Designing a minibinder against a Chloroflexota monooxygenase

Our target is an antibiotic biosynthesis monooxygenase, or possibly one domain of it, from a Chloroflexota bacterium. The site combines a helix, a long loop and parts of the neighboring strands.

Here is the target: MTLEGRIRSVLLLQPRDGDYDALVALFKQHDILGLAMREAGCLNAELQVPVNRTGPIVVTAVWTSAAGYAAWRSHPVRERLSTDIERLTERAPESIAGGVYTIAAAVG

And here is our starting binder, 64 residues long: SMEEKMEELLDKYFEEYKEEYPGKSINGNVVVDILVIVAKELGLDDAEFDKYFKLLQEWVAENQ

Here is the predicted structure of the unmutated complex.
């Protein structure tokens, strides 16, 4: 199944005090990416650490549709997880933002 | 009609956003969040949500 036409989300998380490992551990401990796949319309998801450990962690996911992504954004368990994530992140300035994208082209 | 209620609610919430964040562009997550509120109030199903999400993104691009 091609991903072209699907919705991709991007979330940028600047680790507090440069602690990349704490954010990775939190995502793994709670299986946050797996929850999105089981509880909403998420087709795949990744948490990406910059190779030089400078700048934000990138959390990206592909969704069946906008409704699937919306279900995750409004999911009650996400609020609790967001509190834990916020304790491990700097409050990013508005200049560090994720986004929602239509996948206009894809290979593989 | 549902379409009239939809337009009223969307106008309300987008105007509230513009008032709270003057000068800020309306990005895709803002559209998602507003449409979630409206969809819940009107009982939209997933197909209706997807339809209006696409239309709203086009509208925002034309009116921003």
């Amino acid at each position: 199944m091609t991903l072209e036409g699907r919705i991709r989300s991007v979330l940028l998380l600047q680790p507090r005090d440069g602690d990349y490992d704490a954010l990775v551990a939190l995502f793994k401990q709670h299986d946050i990416l797996g929850l999105a796949m089981r509880e909403a319309g998420c087709l795949n998801a990744e948490l990406q650490v910059p190779v030089n450990r400078t700048g934000p962690i990138v959390v990206t996911a592909v969704w069946t549709s906008a409704a699937g992504y919306a279900a995750w954004r409004s999911h009650p368990v996400r609020e609790r997880l967001s509190t834990d994530i916020e304790r491990l992140t700097e409050r990013a300035p508005e200049s560090i933002a994720g986004g929602v994208y239509t996948i206009a082209a894809a290979v593989g | 009609s549902m379409e009239e209620k939809m337009e009223e609610l969307l106008d309300k919430y987008f105007e509230e956003y513009k008032e709270e964040y003057p000068g800020k562009s309306i990005n895709g997550n803002v559209v998602v969040d507003i449409l979630v509120i409206v969809a819940k109030e009107l009982g939209l199903d997933d197909a209706e949500f997807d339809k209006y999400f696409k239309l709203l993104q086009e509208w925002v691009a034309e009116n921003q």

Every structure and binding effect we discuss comes from computer modelling, and none is measured.

At the start, the binder's second helix lies against the target's helix. Binder N29 hydrogen-bonds to target Y69 and touches R73, V32 packs against Y69, A70 and R73, D33 forms a salt bridge with R73, and V36 covers A70. From the binder's third helix, D46, F49 and F53 gather around target A66, A67 and A70, while D50 hydrogen-bonds to S65 and the backbone of A66 and A67. In a binder loop, K24 pairs with target E94. All replacements are in the binder.

We begin with N29D, which according to the structural model greatly decreases binding. The candidate has no reliable placement on the target. Aspartate keeps asparagine's size, but adds a charge and gives up the amide's hydrogen-bond donor, either of which may matter beside target Y69.

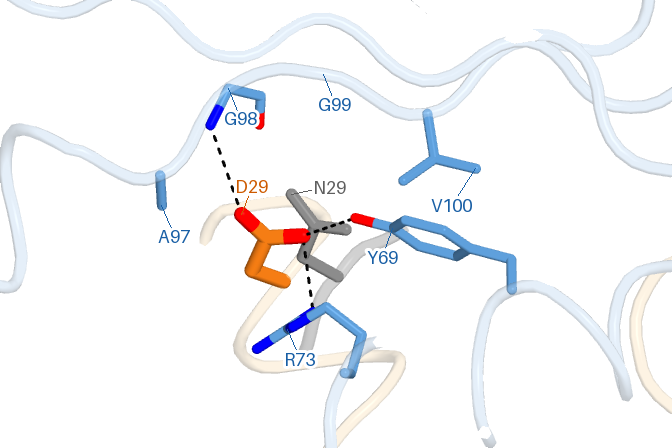
N29D near target Y69, R73 and A97 to V100, with the old side chain gray, the new one orange and target residues blue, as in the other close-ups. Here and below, any dashes link polar atoms that lie close in one sampled model; the text follows the consensus of the predictions, so the two can differ.

Next is K24N/F49L/D50I, and the predicted hold is far looser. The model cannot settle on a complex. Isoleucine cannot make D50's hydrogen bonds, leucine offers the target's alanines less surface, and asparagine cannot form the E94 salt bridge. Any of these could contribute.

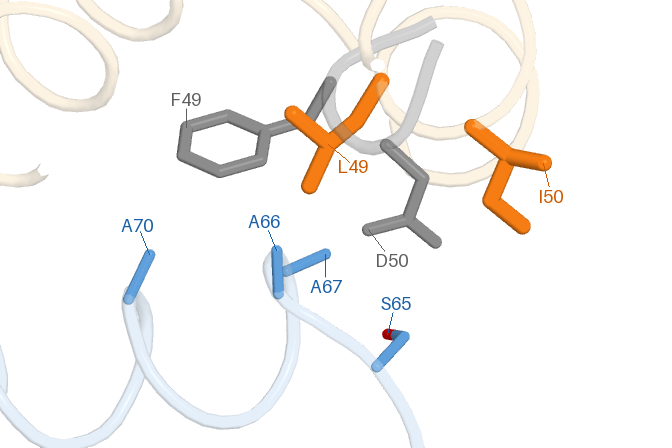
D50I and F49L, overlaid on the earlier pose, beside target S65, A66, A67 and A70.

For K24R/N29F/D50L, the takeaway is that predicted binding deteriorates sharply, and the docking is again uncertain. Arginine preserves the charge at 24, so suspicion falls on the hydrogen-bonding side chains made hydrophobic at 29 and 50.

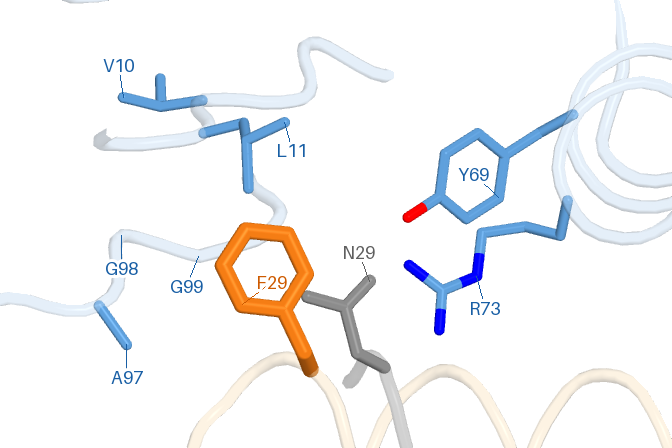
N29F near target V10, L11, Y69 and R73.

With K24Y alone, essentially no effect on affinity is expected. The E94 salt bridge gives way to ring packing on target P93 and I96. Binder N27 and N29 gain hydrogen bonds to the backbone of I96 and V10, respectively, and N29 touches G99, while D50 loses S65. The gains and losses seem to cancel, and we keep the starting design.

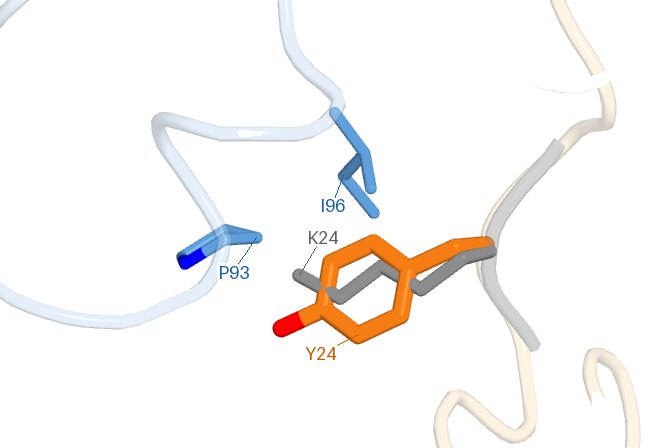
K24Y beside target P93 and I96, with the old binder overlaid on the new pose.

The predicted effect of L10A is favorable. Neither side chain at this position in the binder's first helix steadily touches the target, and D50 loses its bond to S65, so the contacts do not explain the gain. This becomes the best design so far.

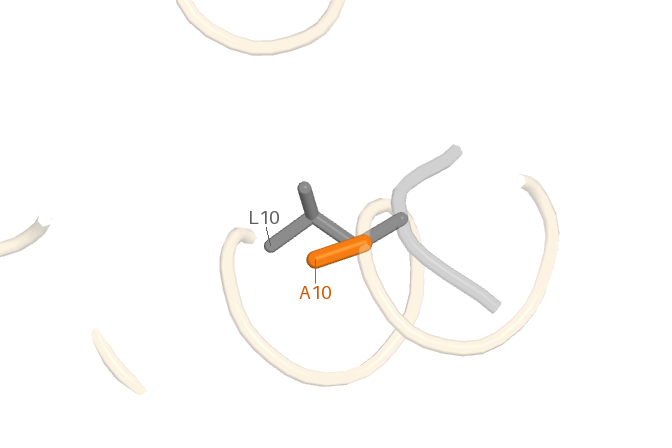
L10A, with no target residue close enough to draw.

The K24R/V32M/F53V/Q57R candidate should bind far less avidly than that design, and it yields no trustworthy complex. Valine may not reach target A66 and V100 as F53 does, and methionine may fit poorly in V32's place. Q57 only grazes V100, but we cannot separate the effects.

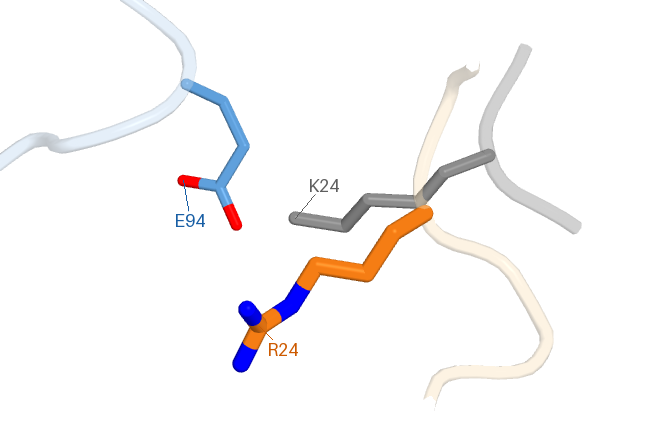
K24R, overlaid on the earlier pose, near target E94.

In the model, K24F/D33Y/V36A/F53E greatly reduces binding, leaving the binding geometry unresolved. It removes the charges that pair with target E94 and R73, trims the cover over A70, and puts an acid where a ring met A66 and V100. These losses plausibly add up.

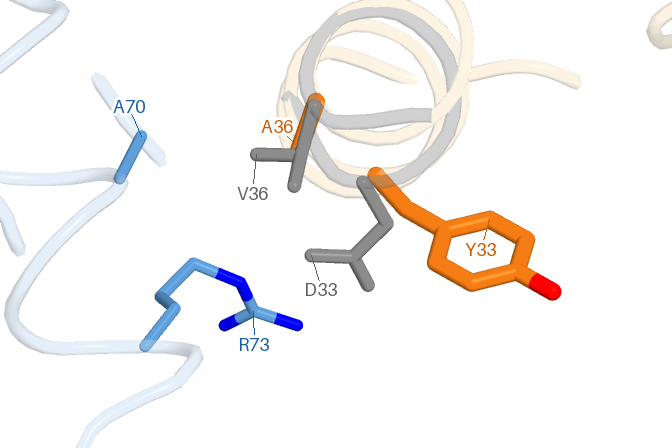
D33Y and V36A, overlaid on the earlier pose, beside target A70 and R73.

Now take K24Q/N29D/V36I/F53I. The computed hold is much looser, with no dependable pose. Since N29D was predicted to be damaging alone, this tells us little about its companions.

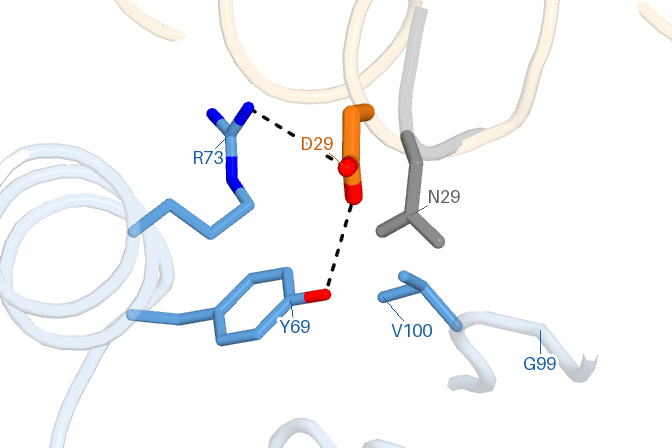
N29D near target Y69, R73, G99 and V100.

With K24Y/V32W/D46L, predicted binding deteriorates badly, and the model finds no convincing arrangement. K24Y was tolerated alone, which points toward the others. Tryptophan may be too large for the space against target Y69, A70 and R73, and leucine changes the character of the contact with A67.

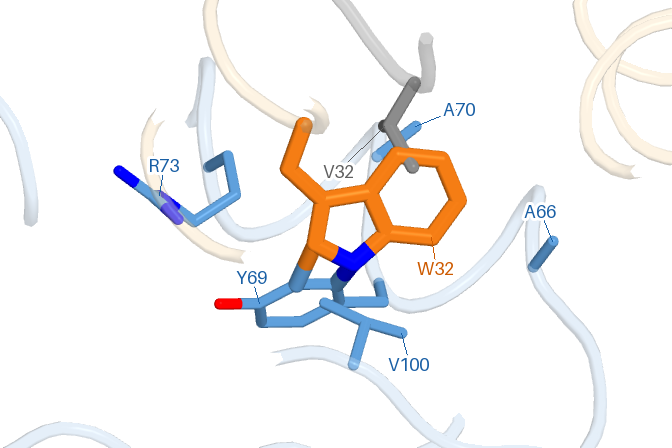
V32W among target A66, Y69, A70, R73 and V100.

For E20K/K24Y/V32L/V36I, the expected effect on affinity is beneficial. L32 keeps valine's partners and also reaches target A66, while I36 still covers A70. Y24 trades the E94 salt bridge for packing on I96, where binder Y17 joins it. N27 bonds to the I96 backbone and touches G99, N29 leaves R73, and position 20 stays out of steady contact. Slightly larger aliphatic groups plausibly fill the space over the target's alanines, though no single replacement earns the credit. We carry all four forward.

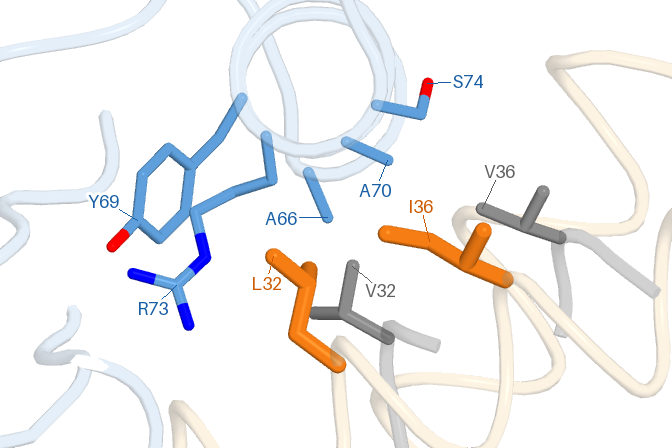
V32L and V36I against target A66, Y69, A70, R73 and S74.

The modelled effect of D11E/Y17W/K18E is favorable. W17 packs on target I96 as tyrosine did, while positions 11 and 18 make no steady contact. Binder N27 gains a bond to the S95 backbone, V30 shifts from I96 to S95, and N29 loses a bond to the A97 backbone. The broader ring may seat the target's loop better, but it is not tested alone. This is now the best design so far.

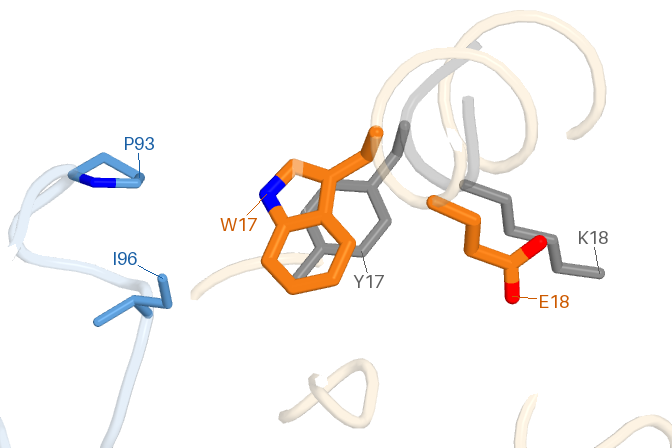
Y17W and K18E, with target P93 and I96.

The I36K candidate should bind much less avidly. Isoleucine packs on target A70 and S74. Lysine keeps A70, hydrogen-bonds to S74 and touches R73, while binder L32 loses R73. Placing a positive charge beside that arginine probably costs more than the new bond returns.

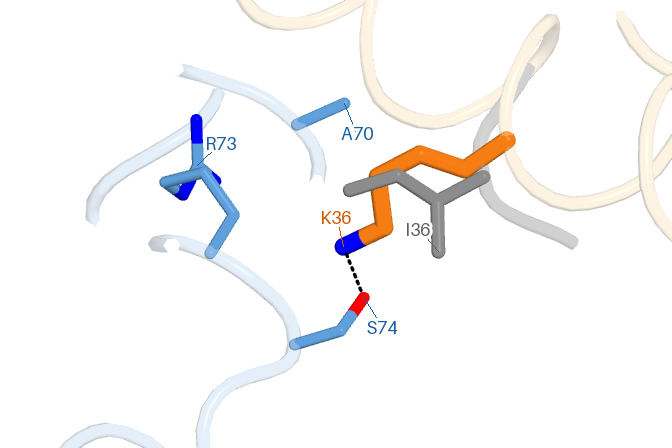
I36K beside target A70, R73 and S74.

According to the model, K40Y/F49L/D50N/Q57K strongly decreases binding, and its placement is unreliable. K40 and Q57 had little or no contact, so the likelier causes are losing F49's ring over the alanines and D50's charge. A carboxylate is well suited to backbone amides at the start of a helix, where target A66 and A67 sit.

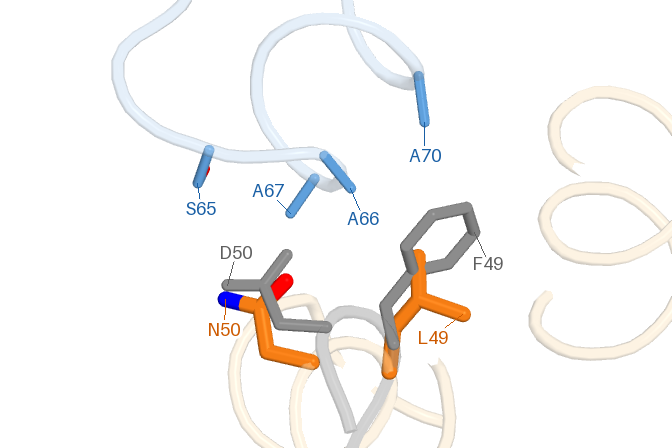
F49L and D50N, overlaid on the earlier pose, beside target S65, A66, A67 and A70.

With Y24W/N27S/F49I, the predicted grip is far looser. W24 still packs on target I96. S27 keeps the bond to the S95 backbone but loses G98 and G99. I49 retains A67 but loses A66 and A70, and binder L32 also leaves A66. The smaller side chains appear to leave gaps on both the loop and the helix.

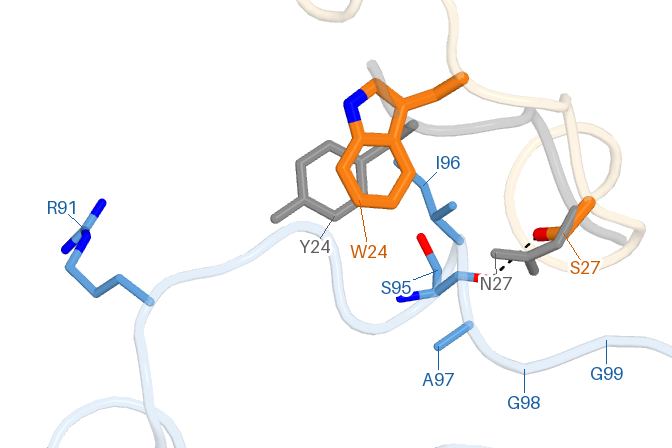
N27S and Y24W near target R91 and S95 to G99.

For N29Y, the takeaway is a steep fall in predicted binding. Tyrosine keeps the hydrogen bonds to target Y69 and the V10 backbone, and packs more widely, including on R73, G98 and V100. But binder N27 loses G98 and G99, and L32 loses A66. The ring seems to gain its contacts by displacing its neighbors.

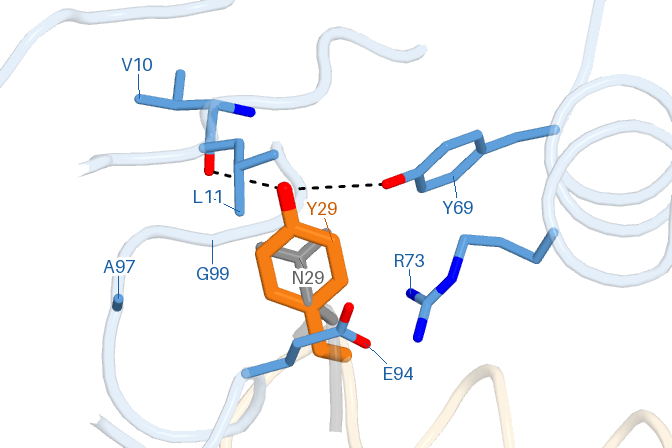
N29Y among target V10, L11, Y69, R73, A97 and G99.

On the best design so far, N29D is expected to be highly detrimental to affinity. Aspartate keeps the bond to target Y69 and forms a salt bridge with R73, and binder D50 regains S65. However, the bond to the V10 backbone goes, along with packing on S95 and G99. Binder Y21 loses P93 and I96, and N27 loses its S95 bond. The salt bridge apparently cannot make up for a loosened hold on the loop.

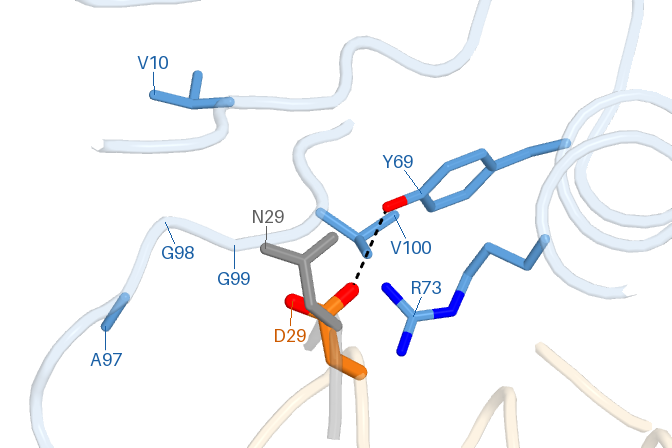
N29D near target V10, Y69, R73 and A97 to V100.

Our best design overall carries L10A/D11E/Y17W/K18E/E20K/K24Y/V32L/V36I. It is predicted to bind far better than the start, with a confidently modelled interface.

Its sequence is: SMEEKMEELAEKYFEEWEEKYPGYSINGNVVLDILIIVAKELGLDDAEFDKYFKLLQEWVAENQ

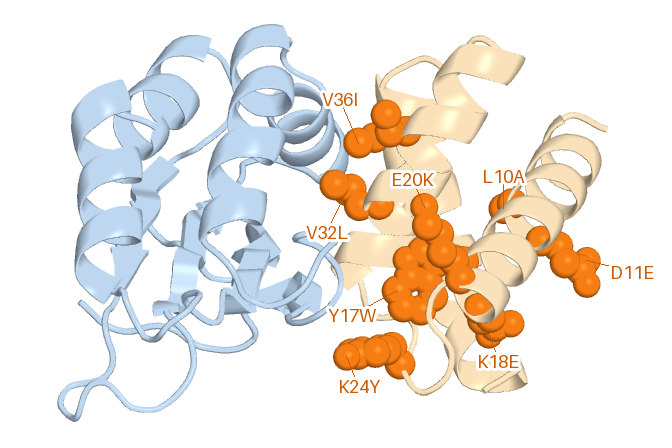
The final complex, with the target pale blue, the binder pale orange and the side chains that differ from the start as orange spheres.

So what does this target want? On its helix, the predictions favor hydrophobic cover over A66, A67 and A70, from medium aliphatic side chains at binder 32 and 36 and phenylalanines at 49 and 53. They favor keeping D33 paired with target R73, D46 against A67, and D50 at the backbone of A66 and A67. On the target's loop, they favor aromatic rings at binder 17, 21 and 24 around I96, with N27 and V30 against S95. Many of these preferences come from combined replacements, so they remain tentative.

The clearest predicted need is a compact, neutral amide at binder 29, bonding to target Y69 and the V10 backbone. The predictions argue against an acid or a ring there, against lysine at 36 and, less directly, against great bulk at 32 or smaller side chains at 27, 49 and 53. They favor a fit that holds the helix and loop together over an extra contact that disturbs its neighbors.